Mutating a minibinder against a DUF2490 domain-containing protein

The starting design is a 63-residue minibinder with an opening loop and two helices, set against the strands and loops of a DUF2490 domain-containing protein from Chitinophagaceae. Every structure and binding outcome here is computed, not measured.

Target: MKIILLSISVMLAVKTANTQPLIIEGLAGNDYLFYQHLIAKKISDKSPFGIMHIANVSSFYQSNKVKKAAEVMNQAYITSKLNRSLTLLTGIFYSNATNVRIAAGIQYAAVFKNGLWVTVPRVDIMKNGSVELMSMLEFQPPVKEHTKLYVRLQVMSNYGPYQHNRSYQRVRLGVTIKGTQIGAGMNFDEYGKDTKVYVNTGIFLRKEIN

Starting design: MKVKNLDSLPSPEESARYLSIAYDEIAEAGAEAGDSDEEVEERFEEFFEEYDAALDEAWESLR

Folding the sequences together gives this model.
Amino acid sequence: MKIILLSISVMLAVKTANTQPLIIEGLAGNDYLFYQHLIAKKISDKSPFGIMHIANVSSFYQSNKVKKAAEVMNQAYITSKLNRSLTLLTGIFYSNATNVRIAAGIQYAAVFKNGLWVTVPRVDIMKNGSVELMSMLEFQPPVKEHTKLYVRLQVMSNYGPYQHNRSYQRVRLGVTIKGTQIGAGMNFDEYGKDTKVYVNTGIFLRKEIN
Amino acid sequence: MKVKNLDSLPSPEESARYLSIAYDEIAEAGAEAGDSDEEVEERFEEFFEEYDAALDEAWESLR
Repeated sequence: MKIILLSISVMLAVKTANTQPLIIEGLAGNDYLFYQHLIAKKISDKSPFGIMHIANVSSFYQSNKVKKAAEVMNQAYITSKLNRSLTLLTGIFYSNATNVRIAAGIQYAAVFKNGLWVTVPRVDIMKNGSVELMSMLEFQPPVKEHTKLYVRLQVMSNYGPYQHNRSYQRVRLGVTIKGTQIGAGMNFDEYGKDTKVYVNTGIFLRKEIN
Repeated sequence: MKVKNLDSLPSPEESARYLSIAYDEIAEAGAEAGDSDEEVEERFEEFFEEYDAALDEAWESLR
């Protein structure tokens, strides 16, 4: 409850700051409601520096206290463009599983016809910190006038010094109409040393706000 | 359609959105002019190359 309110409060504060890009998404799945956003803002038009905030929230339907009520991740970075393709990320990462961690990473991005590929290796700058790799491919070929196919694959793995911590694979297949995407999605979630797998399948809605 | 001068360095997401919109405009103009799909693709490839050059220029002006 309080963590969800914090995520909403951050989003409202950013909206009053007129940030770009702003990307929001929800997935109503069979096991949980999923929310994510990406917010980025340049410090000034000519600066290589900016800020970035990423939120992921899973709110589970089960009232059973054996399961978590929610999984929450928030990331806040100072960003520095190194060239057209590479961006340095330095900041904090919070989850309700790990609490606050200091993190640094490098974002590689390639924009191509009808698509975007992003890969982000990241480390915790902390004793016994984790390493993480995230990669995302987004592809939107036109199908009709004013309609594009929307395909997205996003994967992440996070390892501590001794064991696997967390991985996911997120798949989206739908259509894009004027910066809005709707379709079917699946989240595959893997937790801990045993890599226990959970699957959430449902309908997603995504909006790109400029 | 022509690439405008960039006032700032876009994010990857901004670039992807801009190119998607540009493709739509090129395709719409091509449909009105009776262009083939191949002609539309060629015009977009030229636009993409111009955008790529504009990005290089914007980055160089920052450095």

The binder's opening loop makes backbone hydrogen bonds to target Lys42, Lys46 and Lys81. Helix 1 runs from target Pro21 and Ile23, past Ala109 and Val111, to Lys148. Helix 2 lies along target Phe112, Lys113 and the stretch from Lys81 to Arg84. Each trial mutates the baseline, the best design up to that point, and is compared with it.

Q: What does Leu62Lys do in the binder's tail?

A: Predicted affinity stays about level. Leu62 rests against target Lys46, whereas lysine hydrogen-bonds to that residue's backbone. One modest contact seems to replace another, and the baseline keeps leucine.

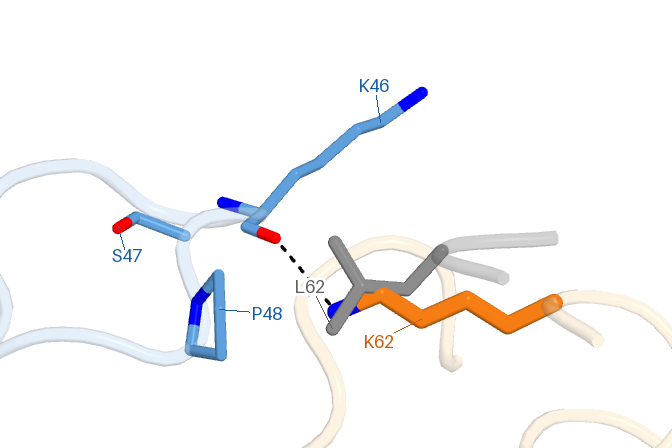
Leu62Lys beside target Lys46, Ser47 and Pro48, with the old side chain gray, the new one orange and target residues blue. The close-ups each come from a single predicted structure, whose polar contacts are dashed; only those that persist from model to model count as bonds in the text.

Q: How does Ser20Thr, in helix 1, fare?

A: It is predicted to bind far worse. Ser20 hydrogen-bonds to target Lys148, but with threonine the binder cannot be placed reliably. The hydroxyl survives, so the likely trouble is the added methyl branch, which can crowd neighbours and suits a helix poorly.

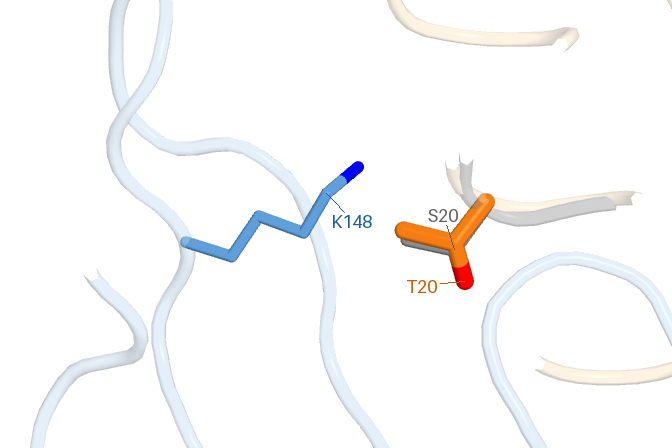
Ser20Thr next to target Lys148.

Q: What follows from Asp56Glu in helix 2?

A: Predicted binding hardly changes. Both acids lie against target Arg84 and form a salt bridge with it, although the binder repositions. The charge appears to matter more than the length, and Asp56 stays.

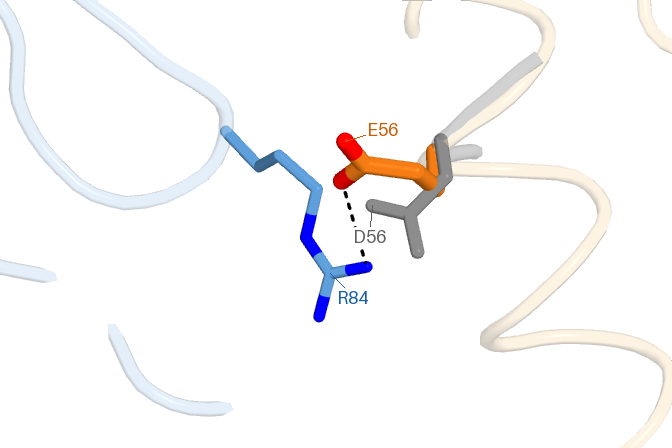
Asp56Glu next to target Arg84.

Q: What about Glu14Gln, early in helix 1?

A: It ties with the baseline in silico. Glu14 touches target Pro21 and forms a salt bridge with target Lys42, while glutamine only grazes target Gln20, Glu208 and Asn210. That bridge therefore seems to contribute little. The starting design remains the baseline.

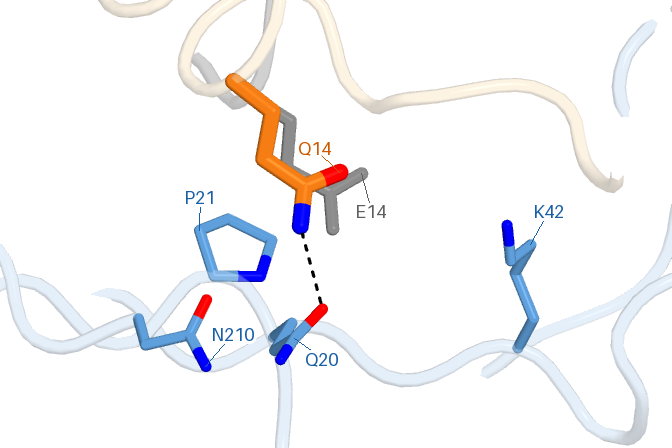
Glu14Gln among target Gln20, Pro21, Lys42 and Asn210.

Q: How does the combination Ala16Lys + Leu19Ser + Glu41Val perform?

A: Predicted affinity falls steeply. In the baseline, Ala16 and Leu19 of helix 1 just reach target Val111, and Glu41 of helix 2 pairs with target Lys113. The variant has no dependable placement. A long charged residue in a small space, a lost hydrophobic side chain or a lost salt bridge could each contribute.

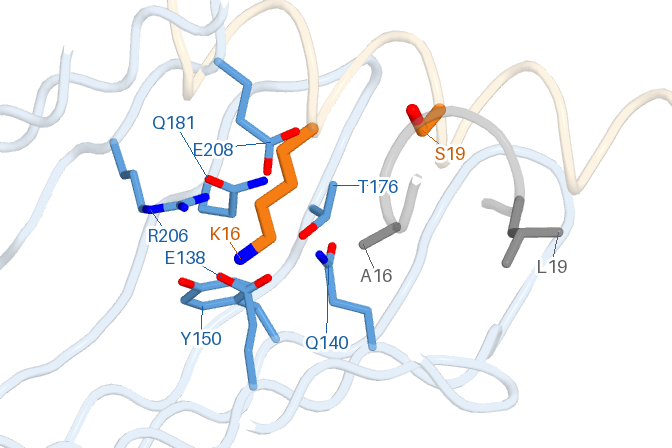
Ala16Lys and Leu19Ser, overlaid on the baseline's pose, with target residues including Glu138, Gln140 and Arg206.

Q: What happens with Ser20Glu?

A: Predicted affinity rises. Serine's hydrogen bonds to target Lys148 give way to a salt bridge, a natural match for lysine. The binder also resettles: its Glu13 gains contact with target Leu116 and Glu208, while its Glu14 loses the bridge to target Lys42. Either the new charge pair or the new seating may explain the gain. Glu20 enters the baseline.

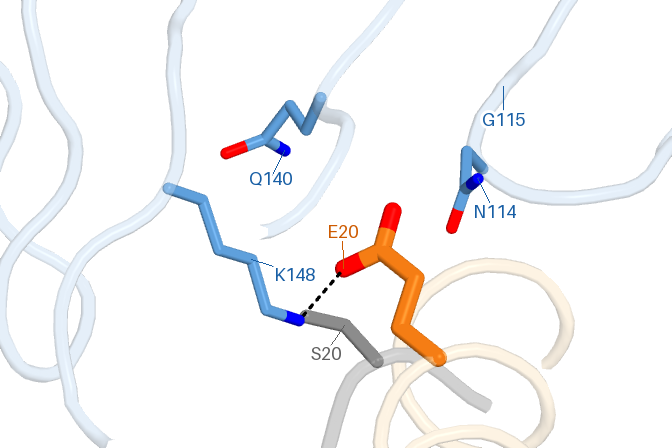
Ser20Glu with target Asn114, Gly115, Gln140 and Lys148.

Q: What is the effect of Asp56Lys?

A: The variant underperforms badly in silico. Asp56 forms a salt bridge with target Arg84, and with lysine no convincing complex emerges. Since glutamate is tolerated here, the probable cause is turning an attraction into a repulsion.

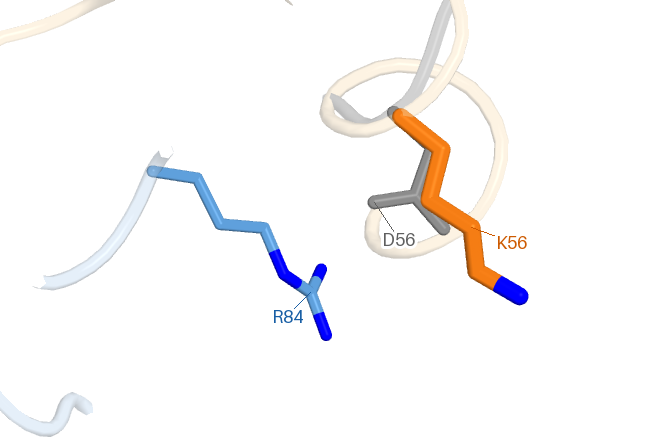
Asp56Lys, overlaid on the baseline's pose, beside target Arg84.

Q: How does Glu13Gln, near the start of helix 1, compare?

A: It is predicted to bind better. Both side chains nestle against target Pro21, Ile23, Leu116 and Glu208. A neutral amide plausibly suits this greasy patch with an acid at its edge, because it keeps glutamate's shape without the cost of burying a charge near a like one. Gln13 joins Glu20 in the baseline.

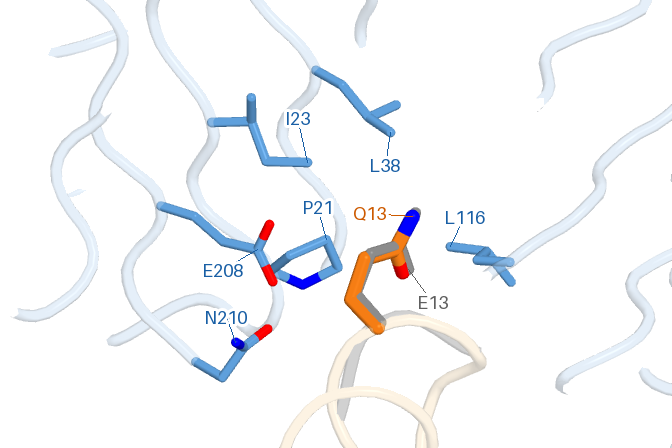
Glu13Gln among target Pro21, Ile23, Leu116 and Glu208.

Q: What does Ala16Tyr do on its own?

A: Predicted affinity falls sharply. Alanine only brushes target Val111, Gly115 and Leu116. Tyrosine presses against target Gly115, Leu116 and Glu138 and hydrogen-bonds to Glu138 and Gln140, but binder Gln13 loses its hold on target Pro21 and Ile23. The ring may wedge helix 1 out of place, costing more than its new contacts earn.

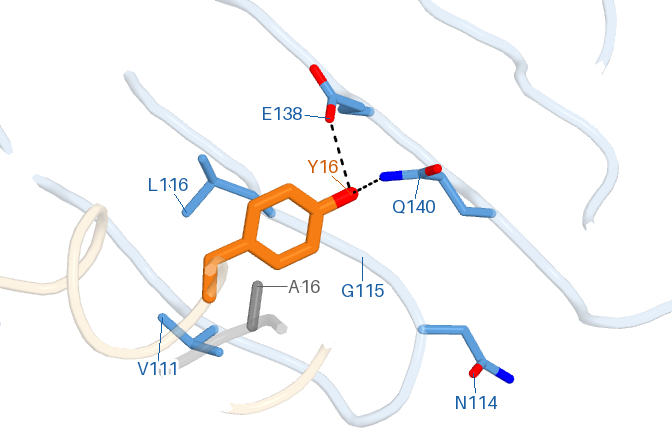
Ala16Tyr with target Val111, Gly115, Leu116, Glu138 and Gln140.

Q: How does Glu20Thr fare?

A: It is predicted to bind much worse. In this baseline Glu20 only skims target Asn114, Gln140 and Lys148, yet threonine again leaves the binder without a reliable placement. So light a contact hardly explains the loss. As serine and glutamate both work, threonine's branching is the likelier cause.

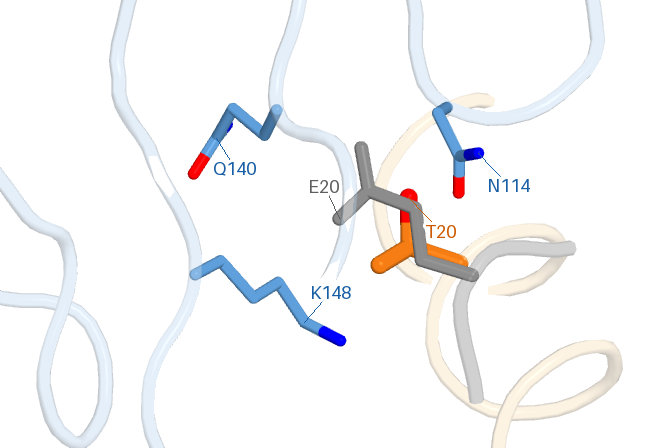
Glu20Thr near target Asn114, Gln140 and Lys148.

Q: What comes of Glu41Tyr in helix 2?

A: Predicted affinity falls a long way. Glu41 forms a salt bridge with target Lys113, which the bulky, neutral tyrosine cannot reproduce, and the complex becomes uncertain. The earlier variant carrying valine here fits a need for the acid too, though it has other mutations.

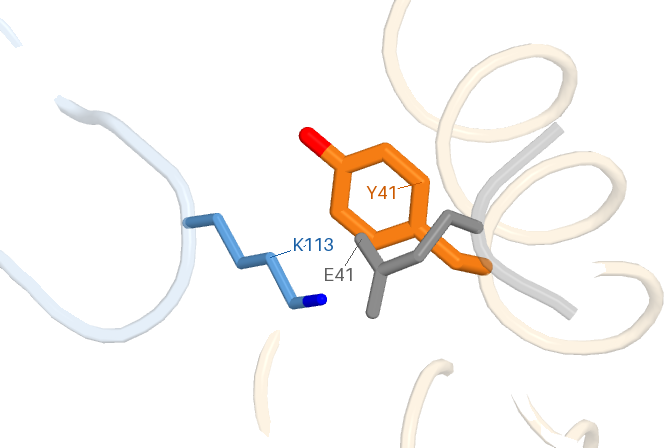
Glu41Tyr beside target Lys113.

Q: What is the result of Leu9Ala + Arg17Ser + Leu55Trp?

A: The trio underperforms heavily in silico. In the baseline, Leu9 in the opening loop leans on target Lys81 and Arg84, Arg17 in helix 1 bridges to target Glu138 and Glu208, and Leu55 in helix 2 grazes target Arg84. No trustworthy complex is found for the variant. Lost packing, lost charge pairs and added bulk are all candidates, and cannot be separated.

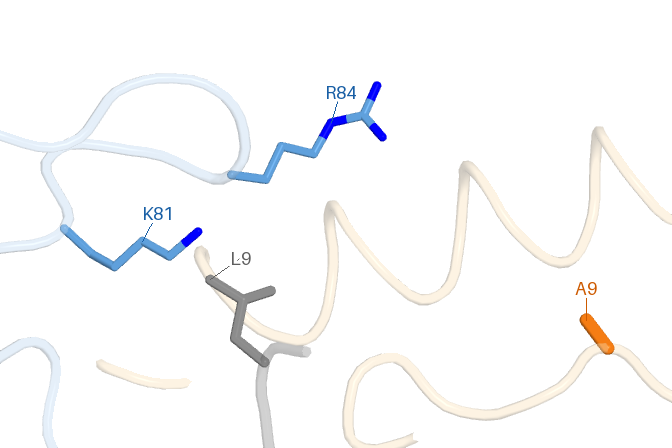
Leu9Ala, overlaid on the baseline's pose, with target Lys81 and Arg84.

Q: How does Gln13Met perform?

A: It is predicted to bind far worse. Methionine meets the same target residues as glutamine, Pro21, Ile23, Leu116 and Glu208, while elsewhere binder Leu9 and Glu14 lose touch with target Arg84 and Asn210, respectively. The contacts do not readily explain so large a drop. Perhaps the site favors a polar tip, provided it is uncharged.

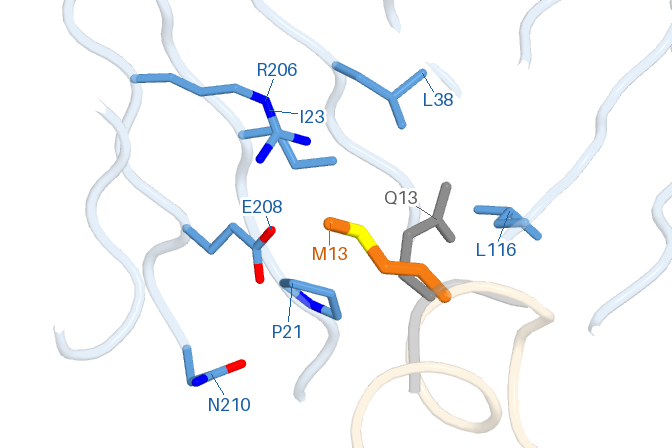
Gln13Met with target Pro21, Ile23, Leu116 and Glu208.

Q: What about Phe48Leu + Leu55Phe + Leu62Gln, in helix 2 and the tail?

A: Predicted affinity falls greatly. Phe48 rests on target Phe112, a contact leucine does not maintain. Phe55 engages target Lys81 and Arg84 more than leucine does, while Gln62 keeps target Lys46 but lets go of Ser47 and Pro48. Losing the aromatic pairing is a plausible cause, though no variant isolates it.

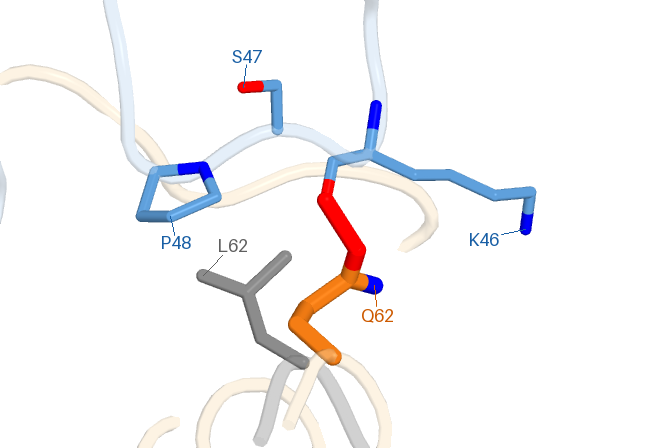
Leu62Gln beside target Lys46, Ser47 and Pro48.

Q: What does Pro12Val do at the start of helix 1?

A: It is predicted to bind worse. Proline sits against target Ala109. Valine reaches target Ala110 and Leu116 as well, but binder Gln13 loses its own contact with Leu116. Valine may crowd its neighbour, and it lacks the rigidity that suits proline to a helix's first turn.

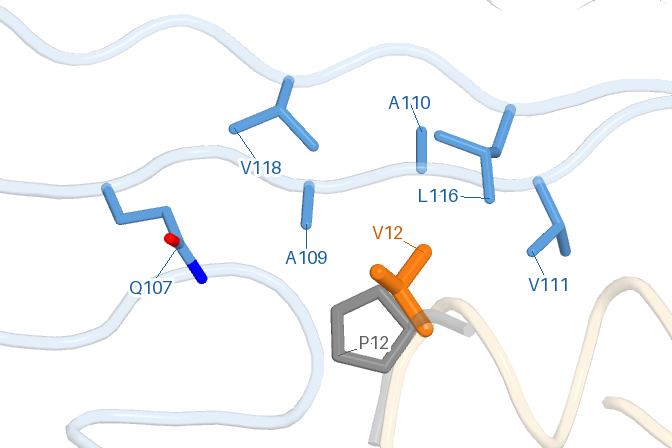
Pro12Val among target Ala109, Ala110, Val111 and Leu116.

Q: How does Ile21Glu + Trp59Ala + Ser61Asn compare?

A: It outperforms the baseline in silico. Position 21 in helix 1 and position 61 in helix 2 make no lasting target contact before or after. Trp59 covers target Lys81, Leu82 and Asn83, whereas alanine touches only Asn83, and binder Asp52 and Leu55 now settle against target Arg84. Less bulk may let helix 2 seat better, but no single mutation can be credited. All three enter the baseline.

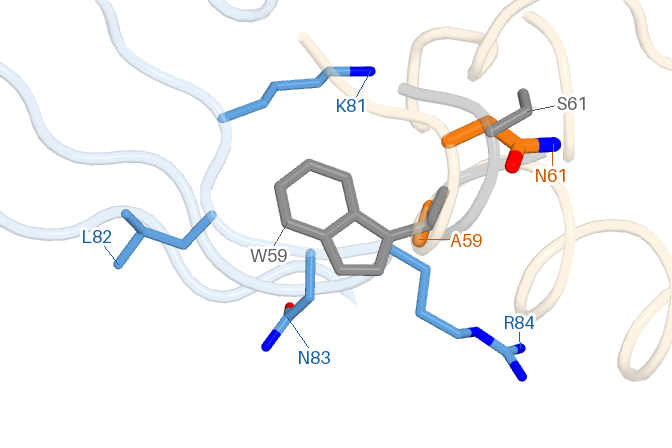
Trp59Ala and Ser61Asn near target Lys81, Leu82, Asn83 and Arg84.

Q: What follows from Leu9Phe + Pro10Lys + Arg17Pro?

A: The variant is predicted to bind far worse. In the baseline, the backbones of Leu9 and Pro10 hydrogen-bond to target Lys42 and Lys81, respectively, and Arg17 pairs with target Glu138 and Glu208. The variant cannot be positioned with confidence. Proline removes those salt bridges and may kink helix 1, while the loop gains bulk and a positive charge beside target lysines. Any of these could be responsible.

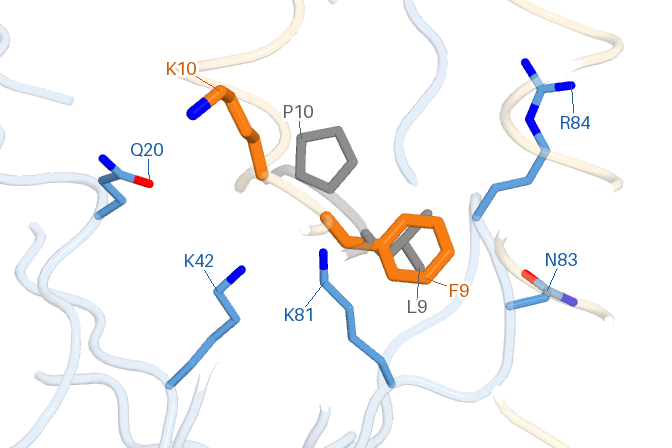
Leu9Phe and Pro10Lys, overlaid on the baseline's pose, with target Lys42, Lys81, Asn83 and Arg84.

Q: What is the effect of Glu14Trp?

A: Predicted affinity falls markedly. Glu14 now lies against target Gln20 and Asn210, while tryptophan finds no stable partner, and binder Gln13 loses target Leu116 and Glu208. Given that glutamine is tolerated in the starting design, the large ring seems a likelier problem than the lost charge.

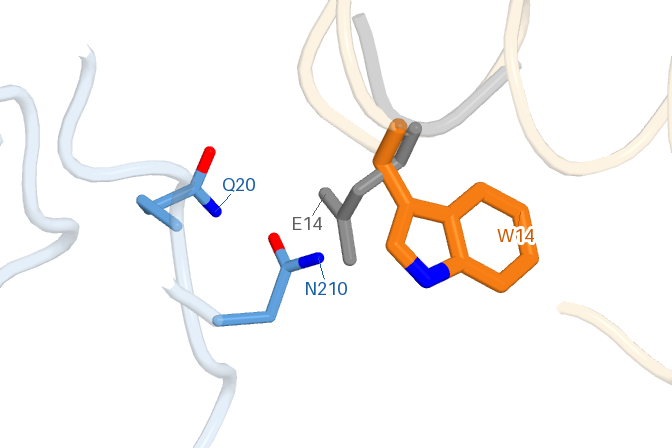
Glu14Trp near target Gln20 and Asn210.

The best design overall carries Glu13Gln + Ser20Glu + Ile21Glu + Trp59Ala + Ser61Asn. It is predicted to bind far better than the starting design, with a confidently modelled interface.

Final design: MKVKNLDSLPSPQESARYLEEAYDEIAEAGAEAGDSDEEVEERFEEFFEEYDAALDEAAENLR

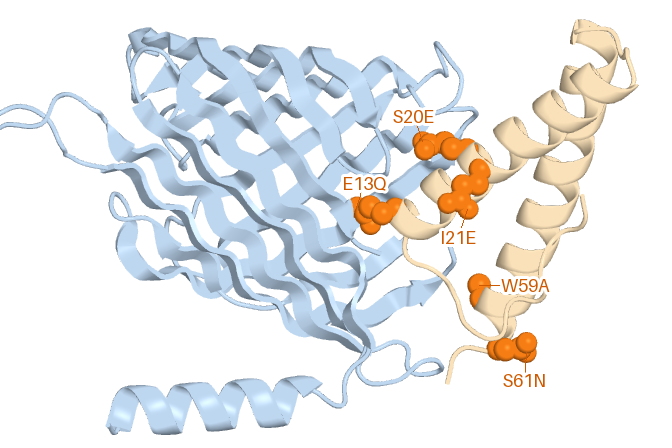
The whole final complex, with the target pale blue, the binder pale orange and side chains that differ from the start as orange spheres.

The predictions favor a binder that offers acids to this target's basic residues: Glu41 for target Lys113, Asp52 and an acid at 56 for target Arg84, and Asp24 for target Lys148. Glutamate is also preferred at binder position 20, although its own salt bridge does not persist. Along helix 1, they favor proline at 12, neutral but polar glutamine at 13 against target Pro21, Ile23, Leu116 and Glu208, a modest polar side chain at 14, and a small one at 16.

The modelled interface also rests on the backbone hydrogen bonds of binder Leu9 and Pro10, on Arg17 between target Glu138 and Glu208, and on Phe48 against target Phe112, though these are changed only in combinations. Tryptophan at 59 appears dispensable. The predictions argue against threonine at 20, methionine at 13, valine at 12, lysine at 56, and large aromatic rings at 14, 16 or 41. Above all, they disfavor extra contacts that come at the expense of Gln13's fit.